Designing a nanobody against a Romboutsia helix-turn-helix protein

A phenylalanine sits at the end of a helix in this target, a helix-turn-helix protein from Romboutsia. Beside it are a leucine and an alanine, and earlier in the same helix come several positively charged side chains. Our starting nanobody is modelled against this stretch and nearby residues. Nothing here was measured: all structures and binding effects are computational predictions.

Target sequence: MGLRILKSKRALFGLTQVKVANMMGMNTKTYNLKENGRVDFSLEEVVKISKVLNLNIKEVNEIFLNLDIEN

Starting nanobody: EVQLVESGGGLVQAGDSLRLSCTASGRTSDIVSTAWFRQAPGKEREFVSVINFQERYIDYADSVRGRFSISADSAKNTVYLQMNSLKPEDTAVYYCAVPLRDVEYVPGDLEGNLHWGQGTQVTVSS

Predicted structure:
């Protein structure tokens, strides 16, 4: 699913899950579960992680929404 | 400081293969990941592939998955991008990039959080 793309973005910046969780204001275990798809991101969290990891709208769609958009 | 030099680009025909190299020098001990990006004329720079050494993680953009593979030779401080079954739409300047380790990560700043190489041109004719 699109969460692979999220992990790749974190990995390319060399960020640990601990660091990203801290920037998200959540504990590391919760972040781990969300990144692995065991717990959903809330809409507010989607907005926040998009700012943290510099996700554009196309990436947000591919990771979280999977909307059929004309491209 | 770290310096990245890409090489291996060139002009090839559709269906050909090329191998790009990204050789790091200077302060290379802190490199935890290396990524490839590419930029076609008039388009934004796009992600191609990543290798993260600490997590032993490799990924590819969907447009290149199955055709490109990323690998590393730590003895040579070099990361490779093997590009098979090249298509005209793969034409671009290819850049390697590594995260800056001595600068705090700045959310939302793609270019400012990475150290970039100079790029190597890949041109695929039909």
């Amino acid at each position: 699913m699109g969460l692979r793309i999220l992990k790749s973005k974190r990995a390319l910046f060399g960020l640990t899950q601990v660091k990203v969780a801290n920037m998200m204001g959540m504990n590391t275990k919760t972040y781990n579960l969300k990144e692995n798809g065991r717990v959903d991101f809330s809409l507010e969290e989607v907005v926040k992680i998009s700012k943290v990891l510099n996700l554009n709208i196309k990436e947000v769609n591919e990771i979280f929404l999977n909307l059929d958009i004309e491209n | 400081e770290v310096q990245l030099v890409e090489s291996g680009g060139g002009l090839v025909q559709a269906g050909d293969s090329l191998r790009l190299s990204c050789t790091a020098s200077g302060r290379t001990s802190d490199i935890v990941s290396t990524a490839w990006f590419r930029q076609a004329p008039g388009k934004e720079r796009e992600f191609v592939s990543v290798i993260n050494f600490q997590e032993r993680y490799i990924d590819y953009a969907d447009s290149v998955r199955g055709r490109f593979s990323i690998s590393a030779d730590s003895a040579k401080n070099t990361v490779y991008l093997q590009m098979n079954s090249l298509k005209p739409e793969d034409t671009a300047v290819y850049y390697c990039a590594v995260p800056l380790r001595d600068v705090e990560y700045v959310p939302g700043d793609l270019e400012g959080n990475l150290h970039w190489g100079q790029g190597t041109q890949v041109t695929v004719s039909s």

Residues are numbered sequentially along each chain, not by an antibody scheme. Each step makes one or more substitutions in the template, meaning the best design so far, and is compared with it.

Q: The nanobody's E104, in CDR3, only grazes target K19. What does E104L do?

A: Predicted binding is about the same, so the template stays. The leucine finds no lasting partner, and binder F47 loses touch with target L12. The glutamate appears to contribute little here.

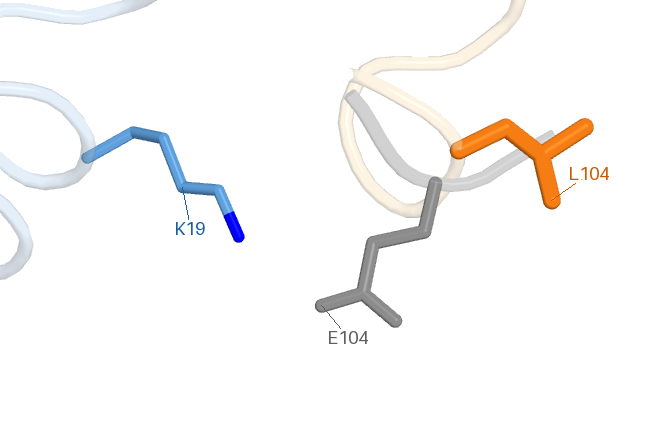
E104L near target K19, with the old side chain in gray, the new one in orange and target residues in blue. In every panel, a dashed line is a polar contact in that particular model; the text follows the consensus of the predictions, so the two can differ.

Q: A35 in CDR1 brushes target L12. How does the larger side chain of A35L fare?

A: The variant is far less likely to bind, by the model, which cannot place it reliably on the target. Binder F37, F47 and V50 already surround L12, so there may be no room for a leucine.

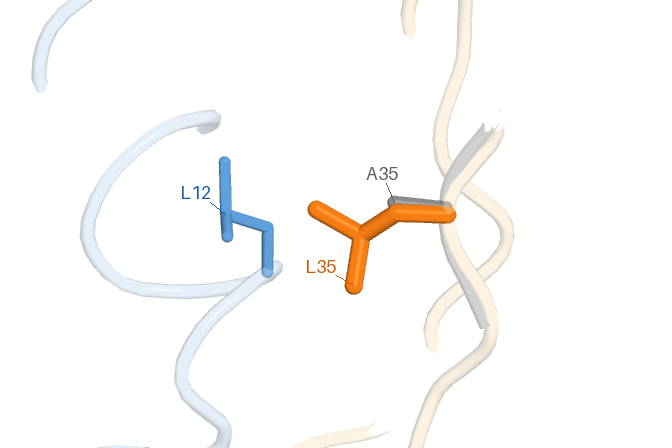
A35L overlaid on the template's pose, with target L12.

Q: In CDR3, P99 lies against target F13 and G14, V103 has no regular partner, and P107 rests on target V52. What happens with P99R, V103P and P107Y together?

A: Predicted binding is much weaker, and no dependable complex emerges. Removing two prolines and adding another could reshape the loop, but the three effects cannot be separated.

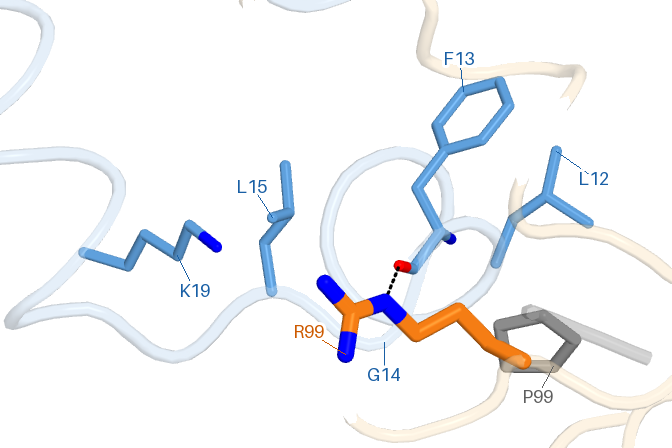
P99R with target L12, F13, G14, L15 and K19.

Q: S33 in CDR1 hydrogen-bonds to the backbone of target A11 and L12. In CDR3, G108 skims target K51, V52 and N54, while L110 leans on F13. What comes of S33P, G108N and L110I?

A: The model rates this design much less likely to bind and gives it no trustworthy placement. Proline cannot donate serine's hydrogen bonds, which is one possible cause, though either CDR3 substitution could also matter.

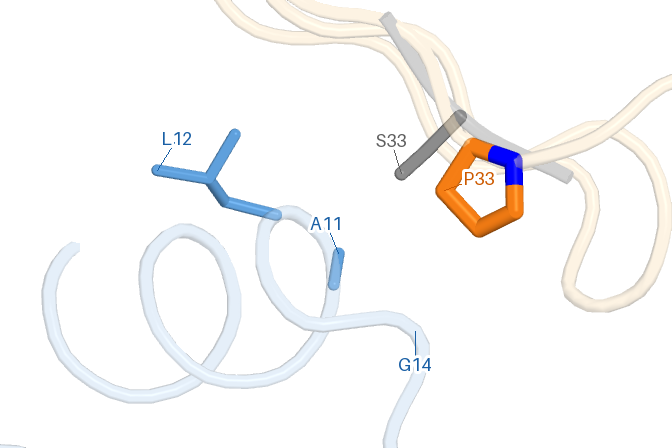
S33P with target A11, L12 and G14.

Q: V50 in CDR2 touches target L12. What about V50M?

A: Predicted binding is stronger, and this becomes the template. Methionine keeps L12 and also reaches target A11, although binder S33 gives up its hydrogen bond to A11. A longer, flexible nonpolar chain probably covers this patch of helix more fully than valine.

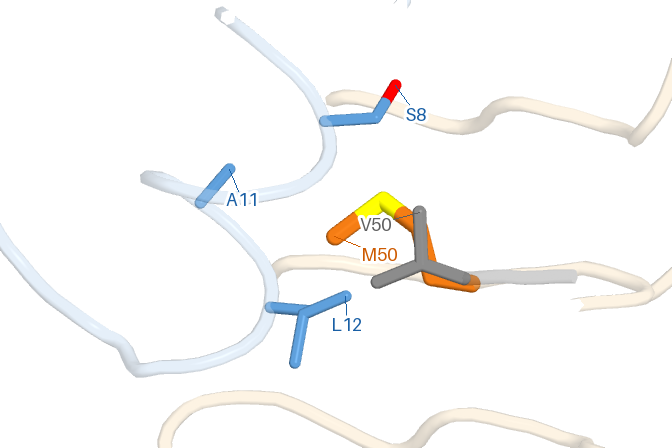
V50M with target S8, A11 and L12.

Q: V32 in CDR1 makes glancing contact with target G14. What is the effect of V32F?

A: The variant is less likely to bind, by the model, and is set aside. The new ring meets target F13 and G14, and binder A35 settles against L12. These added contacts do not explain the decline.

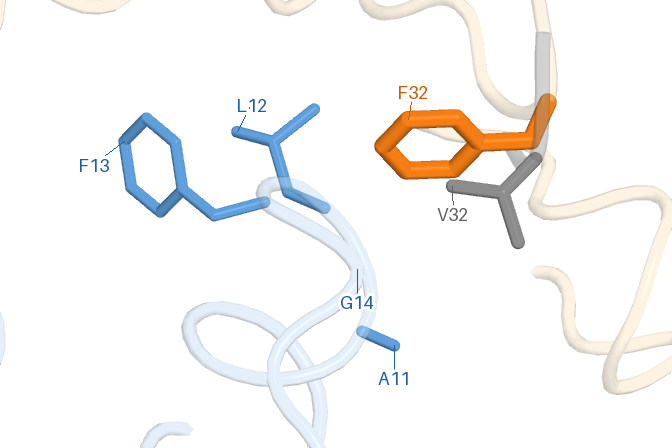
V32F with target A11, L12, F13 and G14.

Q: In the current template, CDR3's P99 sits against target F13. How does P99A compare?

A: Predicted binding hardly moves, and the template keeps its proline. Alanine still touches F13. Binder V32 gains target G14, while binder E104 loses a salt bridge to K19 and L114 loses L12. The proline ring itself seems dispensable.

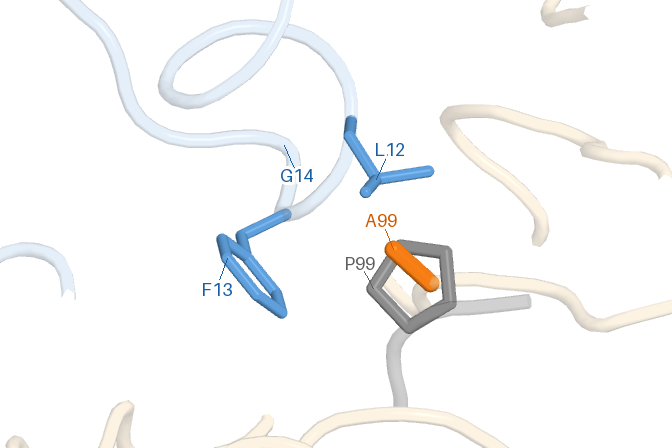
P99A with target L12, F13 and G14.

Q: L110 in CDR3 contacts target F13 and N54. Does L110Y change anything?

A: By the model, it is about as likely to bind, so leucine stays. Tyrosine touches the same residues, and binder S33 gains contact with target L12. There seems to be space for a ring, but no clear benefit.

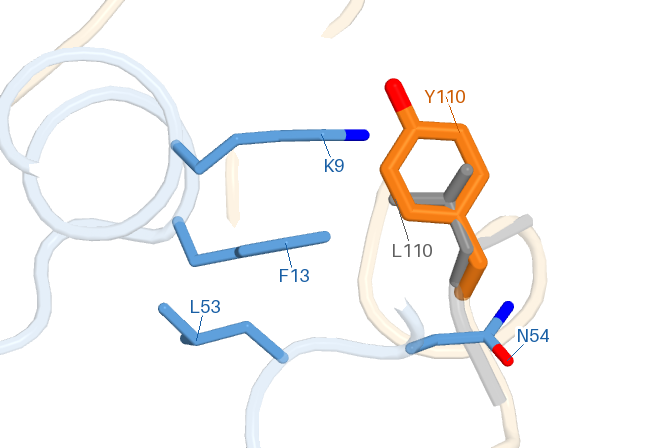
L110Y with target K9, F13, L53 and N54.

Q: Y57 in CDR2 lies along target K7 and S8 and hydrogen-bonds to S8. What does Y57W bring?

A: Stronger predicted binding, so tryptophan joins M50 in the template. It lies against target R4 and K7 and still bonds to S8. Binder S33 recovers its hydrogen bond to A11, and M50 reaches S8. The broad indole ring plausibly suits the long arginine and lysine side chains, whose stems are nonpolar and whose charges interact well with aromatic faces.

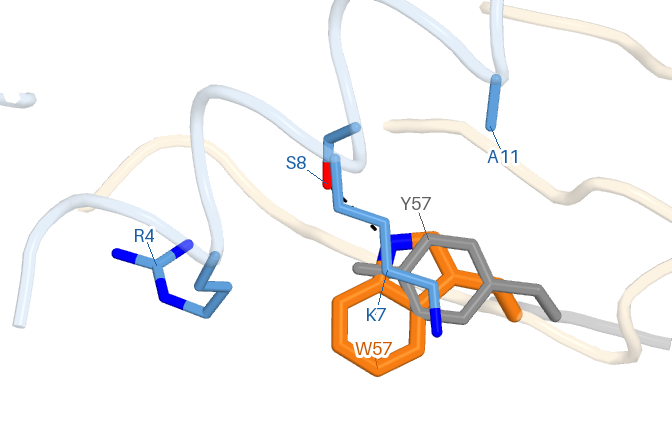
Y57W with target R4, K7, S8 and A11.

Q: V103 in CDR3 has no persistent contact with the target. What happens with V103R?

A: Predicted binding is essentially unchanged, and the substitution is not kept. Arginine finds no partner either, so this position probably lies outside the working interface.

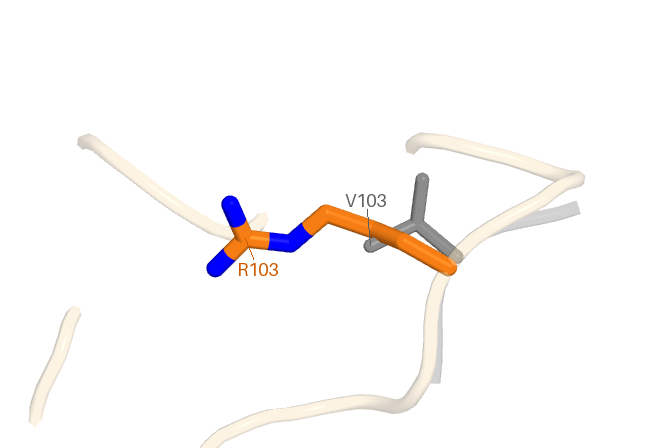
V103R, with no target residue near enough to be drawn.

Q: M50 in CDR2 covers target S8, A11 and L12. In CDR3, Y105 touches F13, L15, M23 and V52 and hydrogen-bonds to the V52 backbone, while L110 meets F13. How do M50T, Y105F and L110W fare together?

A: This design is far less likely to bind, by the model, with no reliable arrangement on the target. It shortens one side chain, removes a hydroxyl from another and enlarges a third, and any of these might be responsible.

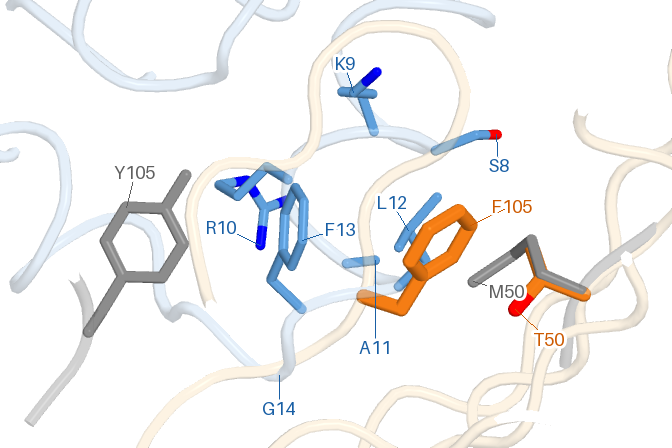
Y105F and M50T overlaid on the template's pose, with target residues S8 through G14.

Q: W57 in CDR2 spans target R4 and K7 and hydrogen-bonds to S8. What follows from W57H?

A: Predicted binding is weaker, so tryptophan remains. Histidine keeps the hydrogen bond and touches K7 and S8, but no longer R4. Tyrosine, tryptophan and histidine all bond to S8, which suggests that ring size and reach set tryptophan apart.

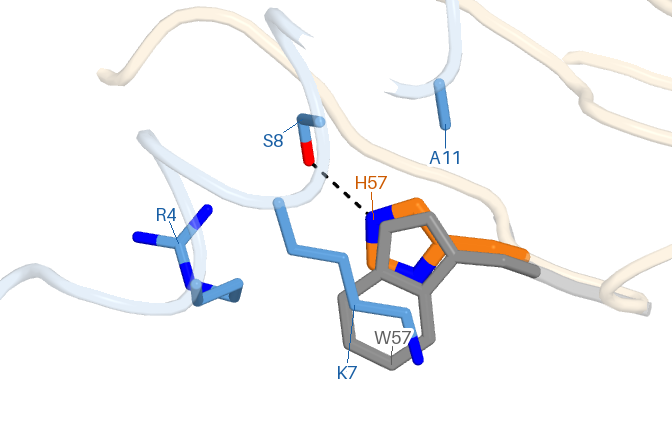
W57H with target R4, K7, S8 and A11.

Q: N52 in CDR2 touches target A11 and hydrogen-bonds to its backbone. What does N52M do?

A: It makes predicted binding much weaker. Methionine still touches A11 but cannot supply the hydrogen bond. Binder S33 and F47 lose their links to target L12, and binder G108 loses a backbone hydrogen bond to K51. Carbonyls at the end of a helix often need an outside donor, and asparagine likely provides one.

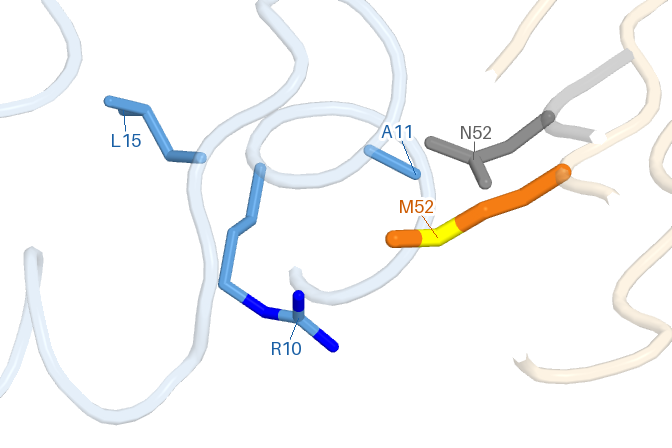
N52M with target R10, A11 and L15.

Q: Y105 in CDR3 nestles among target F13, L15, M23 and V52, with a hydrogen bond to the V52 backbone. How does Y105D turn out?

A: The model finds it much less likely to bind. Aspartate makes no lasting contact. Binder E104 picks up a hydrogen bond to target K19 and L110 meets L53, but P107, F47 and M50 each lose a contact. A short, charged side chain is probably a poor match for this nonpolar hollow.

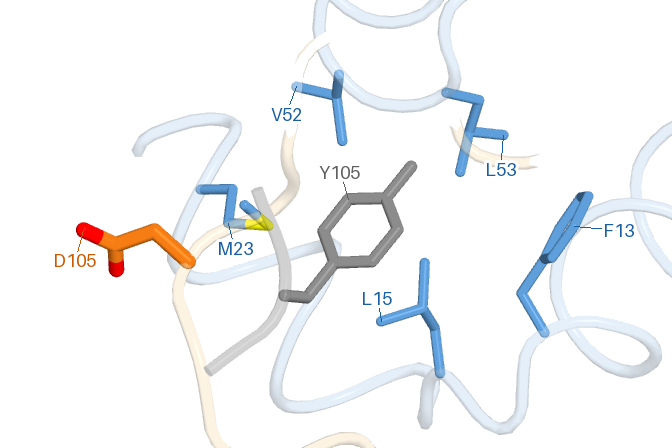
Y105D with target F13, L15, M23, V52 and L53.

Q: P107 in CDR3 rests on target V52. What about P107I?

A: Predicted binding stays level, and the template is unchanged. Isoleucine keeps V52 and adds target M23, while binder G108 loses its backbone hydrogen bond to K51. The gain and loss may offset each other.

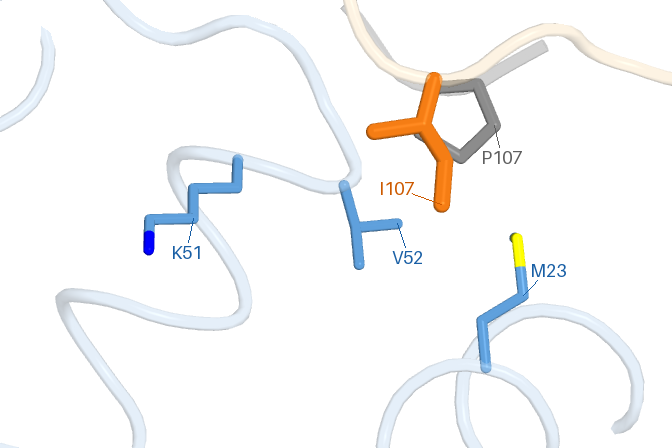
P107I with target M23, K51 and V52.

Q: D59 in CDR2 sits against target R4 and S8, forming a salt bridge with R4 and a hydrogen bond with S8. What is the result of D59S?

A: Much weaker predicted binding. Serine keeps the bond to S8 but loses R4. Binder D62 also loses its salt bridge to R4, and F47 and L114 come away from target L12. The aspartate's charge seems to hold the arginine in place and steady the wider interface.

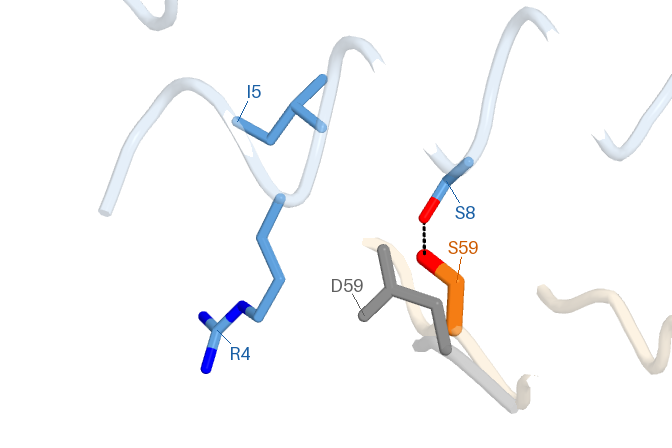
D59S with target R4, I5 and S8.

Q: E55 in CDR2 forms a salt bridge with target R10, and in CDR3, P107 and L110 touch V52 and F13 respectively. What happens with E55D, P107G and L110R?

A: The variant is far less likely to bind, by the model. The shorter aspartate misses R10, glycine only skims K51 and V52, and arginine meets N54 instead of F13. Binder Y60 gains a backbone hydrogen bond to R4, but S33, F47 and Y105 all lose contacts. Both charge pairing and nonpolar cover suffer, so no single substitution can be blamed.

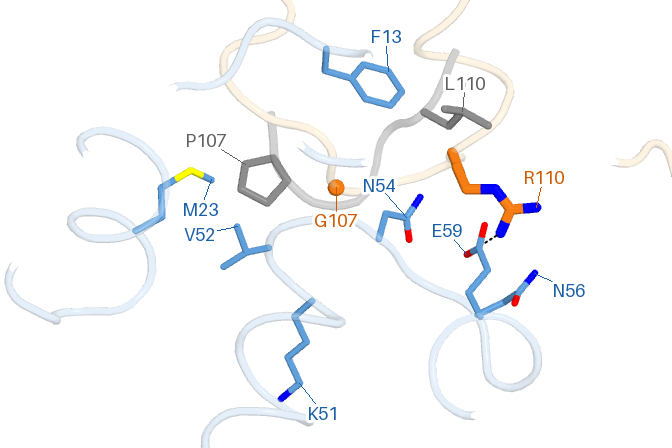
L110R and P107G with target F13, M23, K51, V52 and N54.

Q: In CDR3, P99 and N113 both touch target F13, and P107 touches V52. What comes of P99A, P107L and N113L?

A: Predicted binding is stronger, and all three enter the template. A99 keeps F13, L107 spans M23 and V52, and L113 reaches L15 as well as F13. Binder S33 and A35 gain contact with L12, and L110 with L53. Meanwhile S33 loses its bond to A11, M50 loses S8 and Y105 loses F13.

Broader nonpolar cover is a plausible reason. Earlier, P99A and the similar P107I each changed little, which makes N113L an interesting candidate, but it is never tested alone.

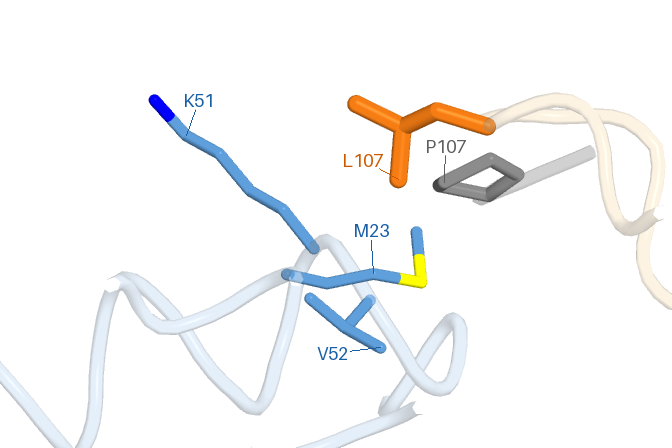
P107L with target M23, K51 and V52.

Q: L114 in CDR3 lies against target L12 and F13. How does L114R fare?

A: Predicted binding is far weaker, so leucine stays. Arginine still touches both residues and binder L110 gains N54, but binder S33, A35 and F47 all lose their close fit against L12. A long, charged side chain probably disturbs this nonpolar cluster.

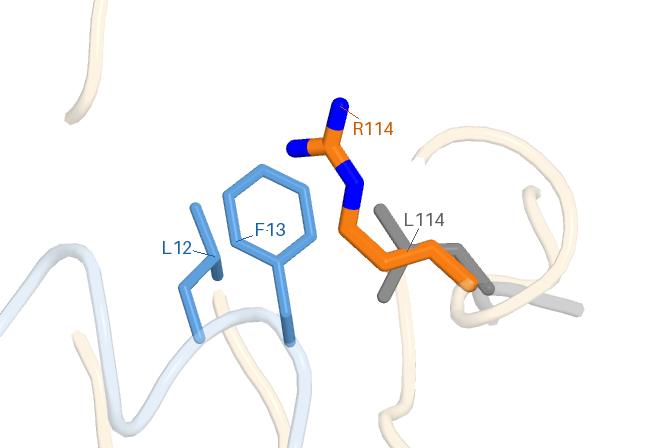
L114R with target L12 and F13.

The best design overall carries V50M, Y57W, P99A, P107L and N113L. By the model, it is far more likely to bind than the starting nanobody, and its interface is predicted with confidence.

Final nanobody: EVQLVESGGGLVQAGDSLRLSCTASGRTSDIVSTAWFRQAPGKEREFVSMINFQERWIDYADSVRGRFSISADSAKNTVYLQMNSLKPEDTAVYYCAVALRDVEYVLGDLEGLLHWGQGTQVTVSS

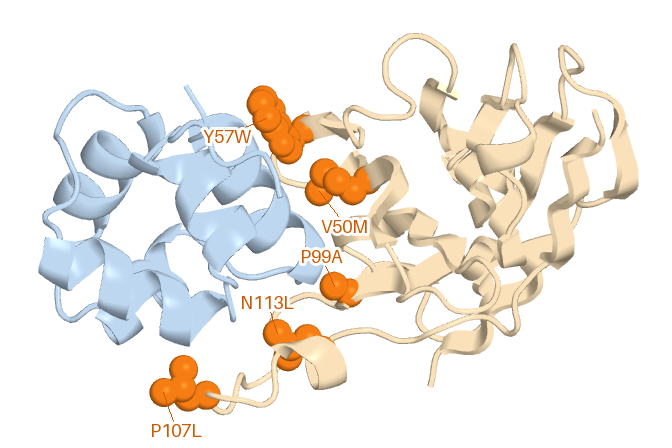
The final complex, with the target in pale blue, the nanobody in pale orange and the side chains that differ from the start as orange spheres.

So what does this target want from a binder? The predictions favor a close nonpolar fit around target L12 and F13. Binder A35, F37, F47, M50 and L114 enclose L12, with a small residue preferred at 35 and methionine over valine at 50. A99, L110, L113 and L114 cover F13. Next door, tyrosine at 105 lies among target L15, M23 and V52 and bonds to the V52 backbone, with L107 alongside.

Along the rest of the helix, the predictions favor specific polar partners: a donor such as N52 for the target A11 backbone, a large aromatic at 57 for R4 and K7, and aspartate at 59 for R4. The final design also keeps S33 bonded to the L12 backbone and salt bridges from E55 to R10 and D62 to R4, though none of these binder residues is changed alone.

The predictions argue against extra bulk at binder positions 32 and 35, charged side chains at 105 and 114, and giving up the hydrogen bond at 52 or the charge at 59. The substitutions tried singly at 103 and 104 make little difference.